# Substitutions in a nanobody directed at a YqaJ domain protein

The surface covered by the binder combined an exposed loop, the side of a helix and a stretch of strand, with charged side chains set among nonpolar ones. It belonged to a YqaJ viral recombinase domain-containing protein from Alphaproteobacteria, and the binder was a nanobody of 120 residues. All structures and binding outcomes described here were computed, and none was measured.

Target sequence: MIDASSFSSRHNAFWSNYTPTSEHYVRRINLEYAERWSPPLDKPMVPIRAALVAELAFARVCAKLSDIQADKIENIALADARRRMRPLLQDPLTLDHSITPEEDSQTSHMERILHSFFISKKKRIITRPVFAGCGYIDTSEGDIVIGGCLYEIKTVDRPFRSMDVRQLITYCALNNQSKQFDITNIGIINPRRGLYFEASVDAVSYEISGVSIQNLYDFIVHAISSGDISR

Starting nanobody: QGQLVESGGGLVQPGGSLRLSCADAGSIDGIIYMGWYRQAPGKERELVARIFAVDIAEYADFVKGRFTISRDNAKSTLYLQMNSLKPEDTAMYYCAKRLKINLRSVETYWGQGTRVTVSA

Co-folded model of the target and the binder:
């Protein structure tokens, strides 16, 4: 059993066979389609701390959107961010260091621009949506659904990549089976760079695979249900 | 979508100040940013300053603290306070609004411009 993130970052033979134009599409996303909604943060930070700060920013937004009392948000969000990162690290002691004033400044910036982005949509918000598993993919957690759009929040300082699109499409395939959410659009958001991209799943499927989104969902579900992922 | 109307340009001596205004009759829904651009004769239009809907300003490097962008939402007006003006600031100054129309469409709307001339 694997999670959706692992499936999207692995099994390159499957993804190459069924989404052969994904690298071209992602290059166009980075060069043409992504939009800047905030200036980028320009102060460097150790990568582990930079990731923690981005996770903390999103955790603060999630806590705020869940009507958690203002005086409890910081402790709850920090514990949540640390819990989510701890399994990813060989030596987690770095995560337990206090948040510095510079780290808090970057966290507050990313929290502010994320919250403003989400609220500006004026649609129903579902934080941390949980997708029922299918076949070899276990229950998987996404970042946020706003209206009919599933977003992933990138906590690393890099350009968008085909694995980011794969991850969102995998969640959408799971959701197509379970019928849990009404998702017709996807988005990728990088708060550190102040960049975002949005598209309909139909447009994405055409660009990366040349087939309908329903056909692409069927390919994914068949692969994860049969164990024939290399096809 | 309403018209963007700039004002406040003129002739000023080096070291002087001007305040540019941009009246925007349109809706603020979907705004990504508003900004000021300039174009000198024979040069390409370049960003001077912009303010994002999240109320964070970004300045071109040549501004070096001399200009301040601001927005008055009650008056639907964008401002550029320009201090310590130099001859190289001489240009046509344009107000711009970048707007997300829908999922697939982002558009930039431009004003007609206001001329700034800095000379002895």
């Amino acid at each position: 059993m694997i999670d959706a993130s692992s499936f999207s970052s692995r099994h390159n033979a499957f993804w190459s066979n069924y989404t052969p134009t994904s690298e071209h599409y992602v290059r166009r996303i980075n060069l043409e389609y992504a939009e800047r909604w905030s200036p980028p943060l320009d102060k460097p930070m150790v990568p582990i701390r930079a990731a923690l700060v981005a996770e903390l920013a999103f955790a603060r937004v999630c806590a705020k959107l869940s009507d958690i009392q203002a005086d409890k948000i910081e402790n709850i969000a920090l514990a949540d961010a640390r819990r989510r990162m701890r399994p990813l690290l060989q030596d987690p002691l770095t995560l337990d260091h206090s948040i510095t004033p510079e780290e808090d400044s970057q966290t507050s910036h990313m929290e502010r621009i994320l919250h403003s982005f989400f609220i500006s949509k004026k649609k129903r918000i579902i934080t941390r949506p949980v997708f029922a598993g299918c076949g070899y993919i276990d229950t998987s957690e996404g970042d946020i659904v706003i209206g009919g759009c599933l977003y992933e929040i990138k906590t690393v300082d890099r350009p968008f990549r085909s694995m980011d699109v794969r991850q969102l499409i995998t969640y959408c395939a799971l959701n197509n089976q379970s019928k849990q959410f009404d998702i017709t659009n996807i988005g990728i958001i990088n708060p550190r760079r102040g960049l975002y991209f949005e598209a309909s799943v139909d447009a994405v499927s055409y660009e990366i695979s040349g087939v309908s989104i329903q056909n692409l969902y069927d390919f994914i579900v068949h692969a994860i249900s049969s164990g024939d992922i290399s096809r | 979508q309403g018209q963007l109307v700039e004002s406040g340009g003129g002739l000023v001596q080096p070291g002087g100040s001007l305040r540019l205004s941009c009246a925007d009759a349109g809706s603020i829904d979907g705004i990504i940013y508003m900004g000021w651009y300039r174009q000198a004769p024979g040069k390409e239009r370049e960003l001077v300053a912009r303010i994002f809907a999240v109320d964070i300003a970004e300045y071109a490097d040549f501004v070096k603290g001399r200009f301040t962008i601001s927005r008055d939402n009650a008056k639907s007006t964008l401002y550029l306070q320009m201090n310590s003006l130099k001859p190289e600031d001489t240009a046509m100054y344009y107000c711009a609004k970048r707007l997300k129309i829908n999922l697939r469409s982002v558009e930039t709307y431009w004003g007609q411009g206001t001329r700034v001339t800095v000379s002895a």

Residues are numbered sequentially along each chain, not by an antibody scheme. In the starting model, the binder's first complementarity-determining region (CDR1) rested on the target loop running from Glu35 to Pro39. CDR2 spanned that loop and the helix bearing Arg112, while CDR3 reached Glu35 and the strand around Glu198.

## 1. Positions 29 and 98

The predicted change in binding for glutamine in place of Asp29, with tyrosine in place of Arg98, was a large decrease. Asp29 in CDR1 had no stable partner, whereas Arg98 in CDR3 had packed against target Glu35 and formed a salt bridge with it. The variant could not be placed reliably. Loss of the charge pair was a plausible cause, although neither substitution was tested alone.

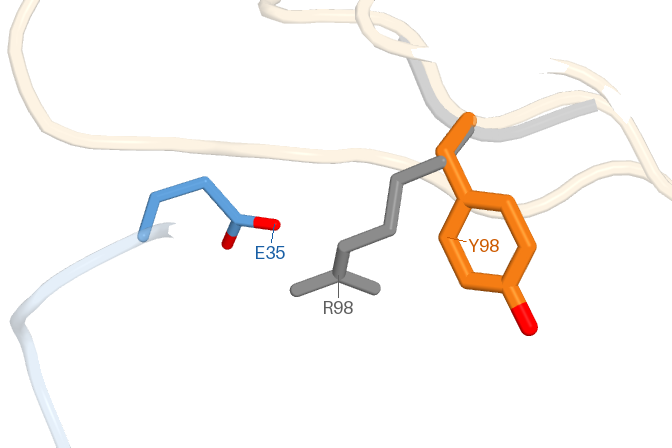
Tyrosine in place of Arg98 near target Glu35, overlaid on the earlier pose, with the old side chain gray, the new one orange and target residues blue. Only one of the repeated predictions is pictured each time, with dashes for its possible hydrogen bonds; a bond that most other predictions lack is treated as absent in the text.

## 2. Positions 32 and 103

Carrying tyrosine in place of Ile32 and histidine in place of Leu103, the binder was greatly impaired in predicted binding relative to the start. Ile32 in CDR1 had rested on target Glu35 and Trp37, and Leu103 in CDR3 on the target strand from Glu198 to Ser200. No dependable pose emerged. Polar rings may have fitted poorly where aliphatic groups had sat, at either site or both.

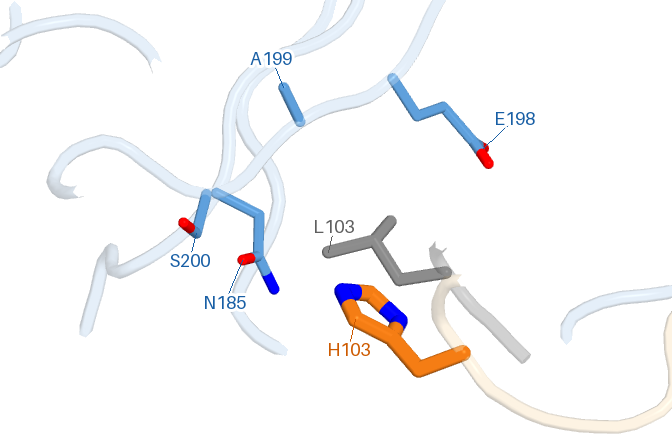
Histidine in place of Leu103, overlaid on the earlier pose, with target Asn185, Glu198, Ala199 and Ser200.

## 3. Position 55

Methionine in place of Asp55 was computed to be strongly unfavorable for binding. This CDR2 aspartate had made a backbone hydrogen bond with target Arg112, and the variant's placement was uncertain. Such a bond could in principle survive substitution, so the aspartate may also have shaped the loop or complemented the arginine's charge.

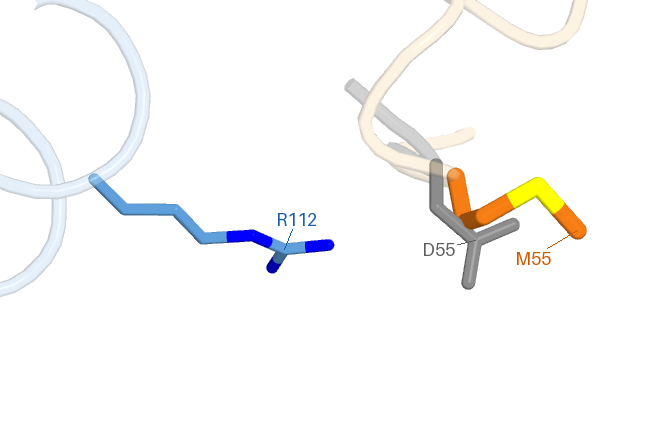
Methionine in place of Asp55, overlaid on the earlier pose, with target Arg112.

## 4. Position 56

The interaction made by the variant with aspartate in place of Ile56 lost much of its predicted strength. Ile56 in CDR2 had lain against target Pro39 and Arg112, and the new contacts could not be established. Although aspartate can pair with arginine, the result suggested that nonpolar packing mattered more here.

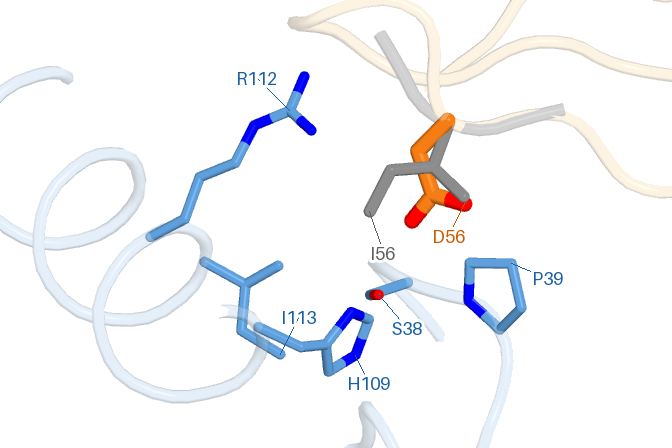
Aspartate in place of Ile56, overlaid on the earlier pose, with target Ser38, Pro39, His109, Arg112 and Ile113.

## 5. Position 32

Methionine in place of Ile32, when introduced into the starting design, shifted predicted binding sharply downward. The packing on target Glu35 and Trp37 gave way to an uncertain pose. Because methionine is also nonpolar, its longer, unbranched and more flexible shape was the likelier difficulty.

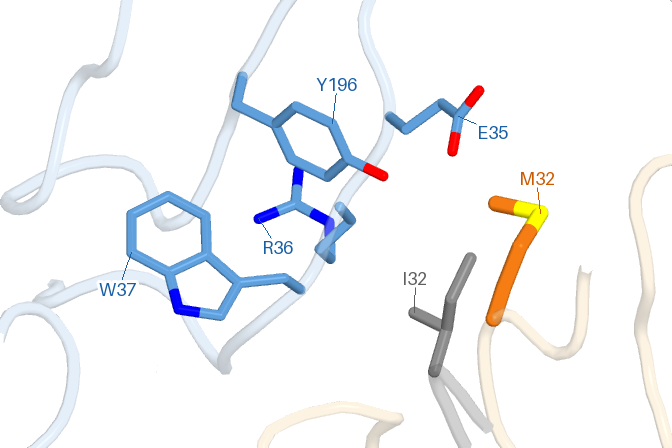
Methionine in place of Ile32, with target Glu35, Arg36, Trp37 and Tyr196.

## 6. Position 56

For phenylalanine in place of Ile56, the computed change in binding was a steep decrease. The model gave no trustworthy position for the ring, which may have been too bulky for the space isoleucine had filled beside target Pro39 and Arg112. Together with the aspartate variant, this suggested a need for both nonpolar character and moderate size.

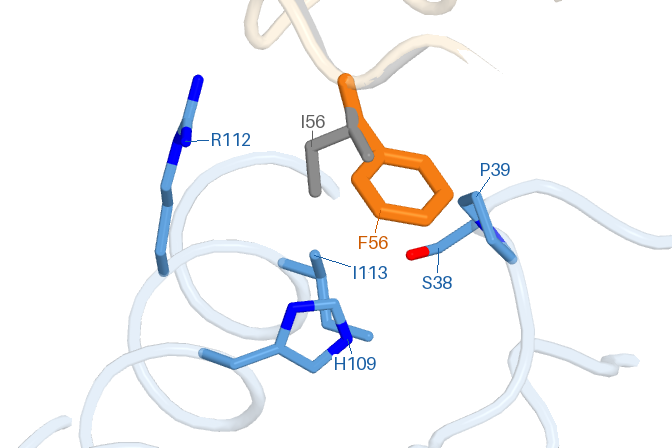
Phenylalanine in place of Ile56, overlaid on the earlier pose, with target Ser38, Pro39, His109, Arg112 and Ile113.

## 7. Position 55

With glycine in place of Asp55, the binder was impaired in predicted binding, though less severely than with methionine. The pose was too doubtful to show whether the backbone bond to target Arg112 survived. Both replacements removed a carboxylate near that arginine, consistent with a role for the aspartate side chain itself.

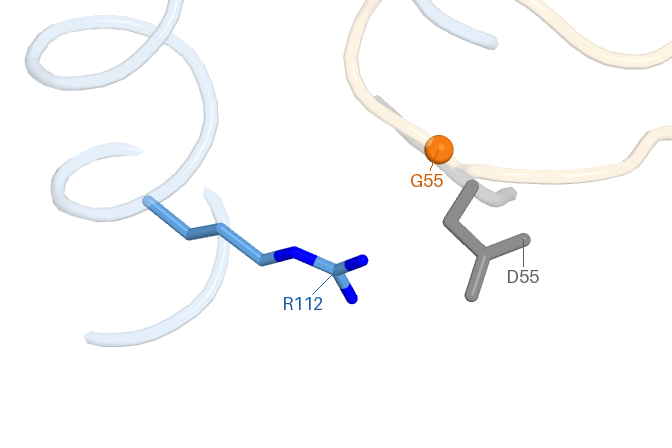
Glycine in place of Asp55, with target Arg112.

## 8. Position 54

Isoleucine in place of Val54 was predicted to be highly unfavorable. This CDR2 valine had packed against target Ile113 and shared a backbone hydrogen bond with Arg112, but the variant had no well-defined binding mode. So large a penalty for one added methylene group suggested little spare room against the helix.

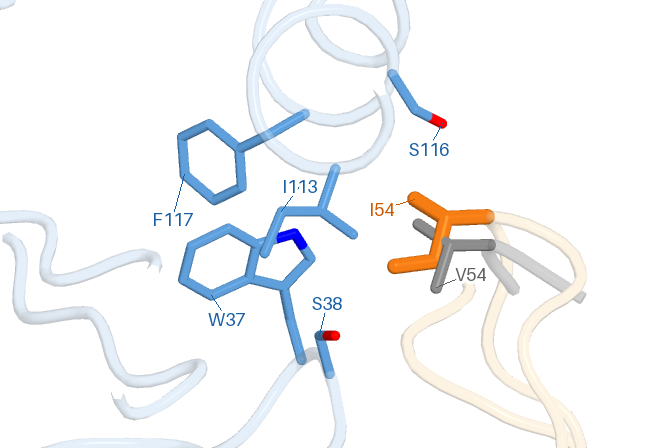
Isoleucine in place of Val54, with target Trp37, Ser38, Ile113, Ser116 and Phe117.

## 9. Position 100

With leucine in place of Lys100, the modelled interaction was far weaker than that of the start, which remained the best design so far. Lys100 in CDR3 had formed a salt bridge with target Glu198. The variant could not be positioned with confidence, but leucine has no charge to offer that glutamate, which probably contributed to the loss.

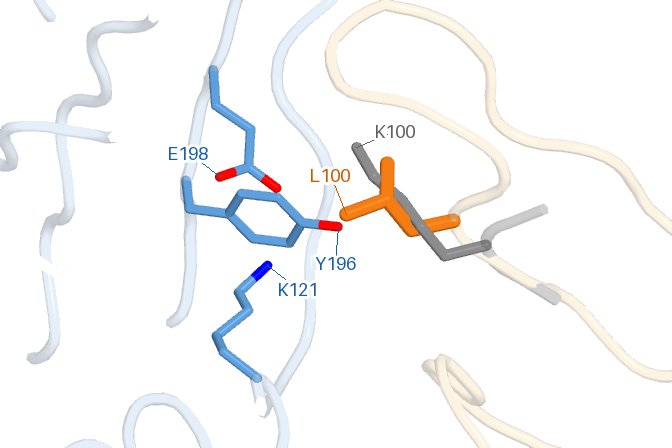
Leucine in place of Lys100, with target Lys121, Tyr196 and Glu198.

## 10. Position 105

Arginine in place of Ser105 shifted predicted binding favorably and was carried forward. Neither the serine nor the arginine at this CDR3 position touched the target consistently at this stage, so the contacts did not explain the gain.

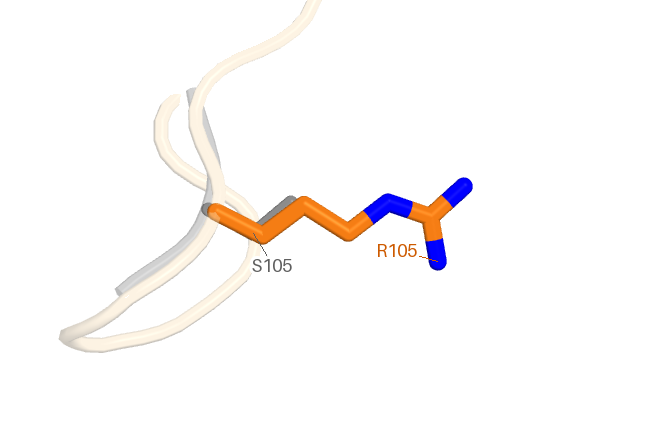
Arginine in place of Ser105, with no target residue near enough to be drawn.

## 11. Positions 56 and 103

The predicted effect of phenylalanine in place of Ile56, with glutamine in place of Leu103, was a large decrease from the Arg105 design. The original residues had covered target Pro39 and Arg112 and the Glu198 strand, respectively, and the variant lacked a reliable pose. Phenylalanine alone had already been very damaging, so the part played by glutamine could not be judged.

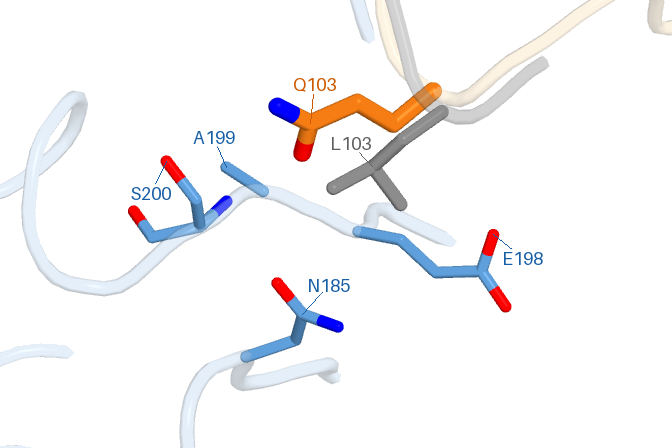
Glutamine in place of Leu103, overlaid on the earlier pose, with target Asn185, Glu198, Ala199 and Ser200.

## 12. Positions 50 and 52

Bearing tyrosine in place of Arg50 and threonine in place of Phe52, the binder fell far below the best design so far in computed binding. In CDR2, Arg50 had sat near the like charge of target Arg36, while Phe52 had lain along the target loop from Arg36 to Pro39. The new arrangement was unresolved. Losing the ring may have outweighed any relief of repulsion, but the two effects were not separated.

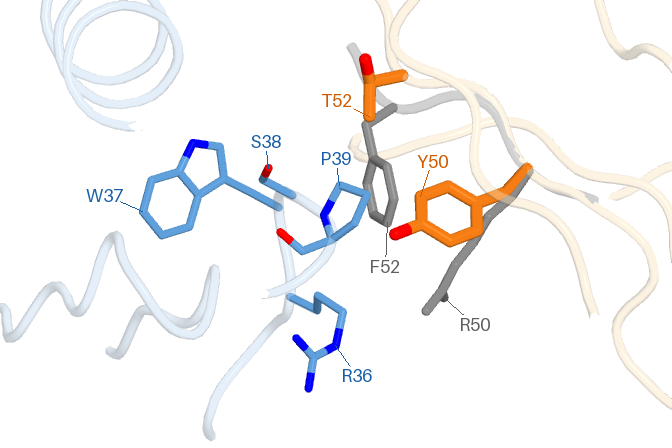
Threonine in place of Phe52 and tyrosine in place of Arg50, overlaid on the earlier pose, with target Arg36, Trp37, Ser38 and Pro39.

## 13. Position 103

Asparagine in place of Leu103 was modelled as strongly unfavorable and yielded no credible pose. Leucine had packed across target Glu198, Ala199 and Ser200. With this position now changed alone, the result suggested that a small polar amide could not replace nonpolar coverage of the strand, in keeping with the histidine and glutamine variants.

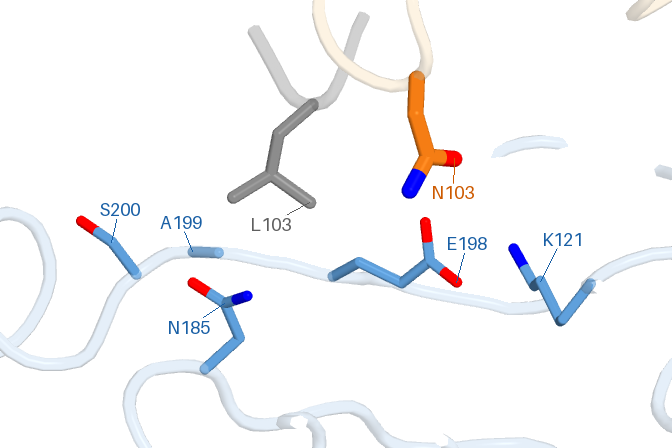
Asparagine in place of Leu103, overlaid on the earlier pose, with target Lys121, Asn185, Glu198, Ala199 and Ser200.

## 14. Position 106

The interaction made by the variant with glycine in place of Val106 gained predicted strength, and the substitution was kept alongside Arg105. Valine had only grazed target Glu35, whereas glycine formed a backbone hydrogen bond with it, perhaps because CDR3 could approach more closely without the side chain. Binder Arg104 also gained packing on target Tyr33 and a salt bridge with Glu207, while binder Leu103 lost contact with target Ser200.

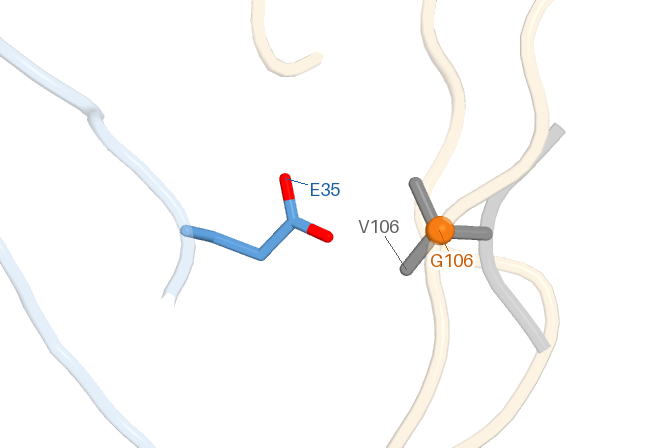
Glycine in place of Val106, with target Glu35.

## 15. Positions 54 and 102

Alanine in place of Val54 and glycine in place of Asn102, added to the best design so far, moved predicted binding upward, and both were retained. Ala54 preserved the contacts with target Arg112 and Ile113, and Gly102 in CDR3 brushed target Glu198, where asparagine had made no lasting contact.

Elsewhere, binder Asp29 gained a salt bridge with target Lys122, binder Lys100 packed on target Glu35, and binder Leu103 regained target Ser200. Binder Arg104 lost its recent contacts. The smaller residues may have let the binder settle differently, but neither could be credited alone.

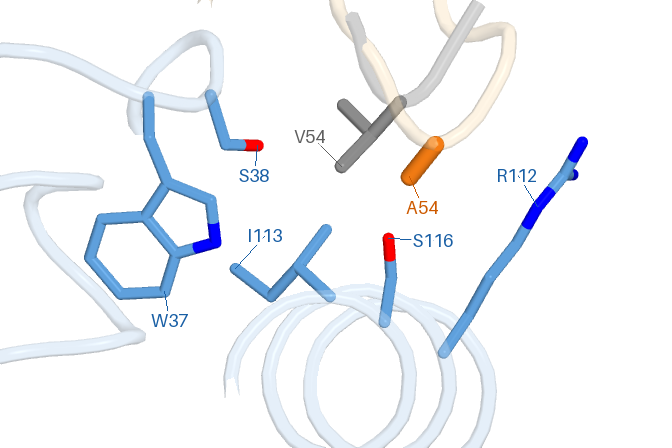
Alanine in place of Val54, with target Trp37, Ser38, Arg112, Ile113 and Ser116.

## 16. Position 106

The computed change for asparagine in place of Gly106 was a large decrease in binding, and glycine stayed. Asparagine still hydrogen-bonded to target Glu35, replacing the backbone bond. However, binder Lys100 lost its packing on target Glu35 and Tyr196, and binder Arg105 lost the contact it had by then acquired with target Tyr33. As with valine, a side chain here appeared to hinder the seating of CDR3.

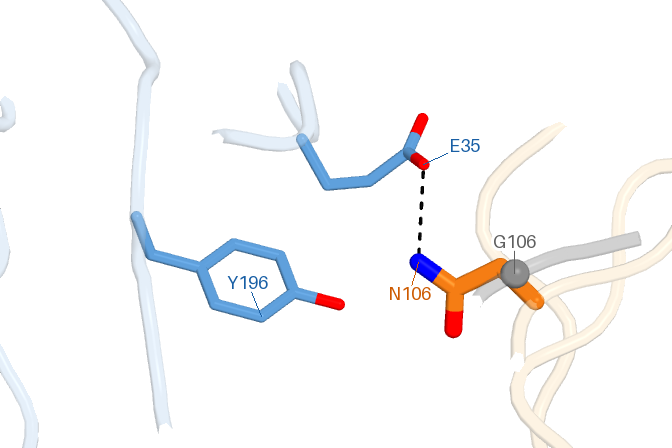
Asparagine in place of Gly106, with target Glu35 and Tyr196.

## 17. Position 32

Carrying leucine in place of Ile32, the binder was essentially unchanged in predicted binding, and isoleucine was kept. Leucine still rested on target Glu35 but exchanged Trp37 for Tyr196. Set against the methionine result, this suggested that the site preferred a branched aliphatic residue.

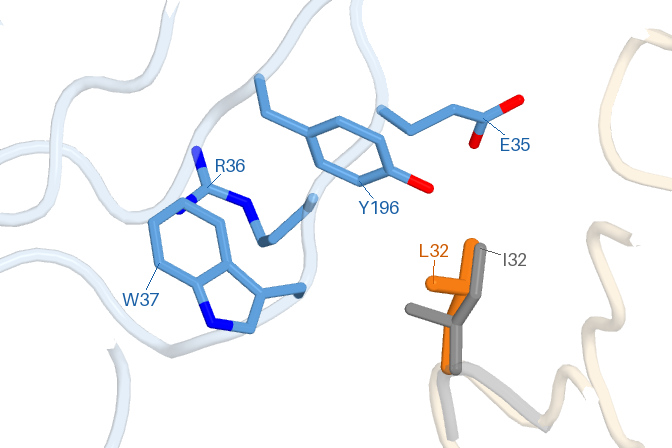
Leucine in place of Ile32, with target Glu35, Arg36, Trp37 and Tyr196.

## The resulting design and the target's preferences

The best design overall was variant 15, which carried Ala54, Gly102, Arg105 and Gly106. Its predicted binding was far better than that of the start, and its interface was modelled with confidence.

Final nanobody: QGQLVESGGGLVQPGGSLRLSCADAGSIDGIIYMGWYRQAPGKERELVARIFAADIAEYADFVKGRFTISRDNAKSTLYLQMNSLKPEDTAMYYCAKRLKIGLRRGETYWGQGTRVTVSA

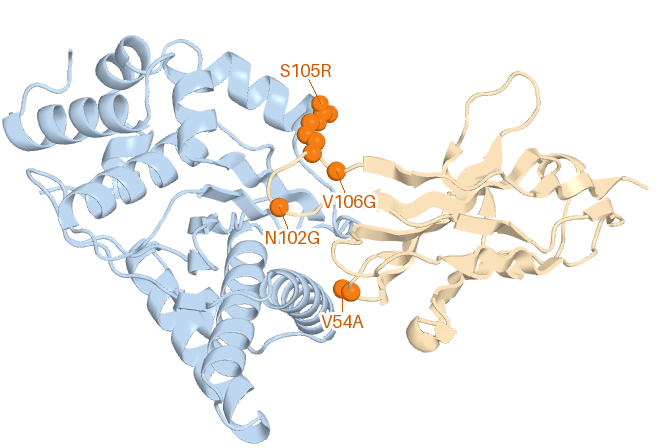
The whole final complex, with the target pale blue, the binder pale orange and side chains that differ from the start as orange spheres.

The predictions favored nonpolar binder side chains of closely matched shape: isoleucine or leucine at 32 against target Glu35, isoleucine at 56 against Pro39 and Arg112, and leucine at 103 across Asn185 and the Glu198 strand. Binder Phe52 covered the target loop, although it was never varied alone. Around these they favored complementary charges, with binder Lys100 facing target Glu198 and binder Asp55 beside target Arg112. Binder Arg98 and Asp29 formed salt bridges with target Glu35 and Lys122, respectively, but were only substituted together.

Small residues were preferred where the binder came close to the target, most clearly glycine at 106 and, as a pair, alanine at 54 with glycine at 102. Arginine was preferred to serine at 105, where it eventually rested on target Tyr33. The predictions argued against added bulk at 54 or 56, methionine at 32, a side chain at 106, polar replacements at 56 or 103, and removal of the charges at 55 or 100.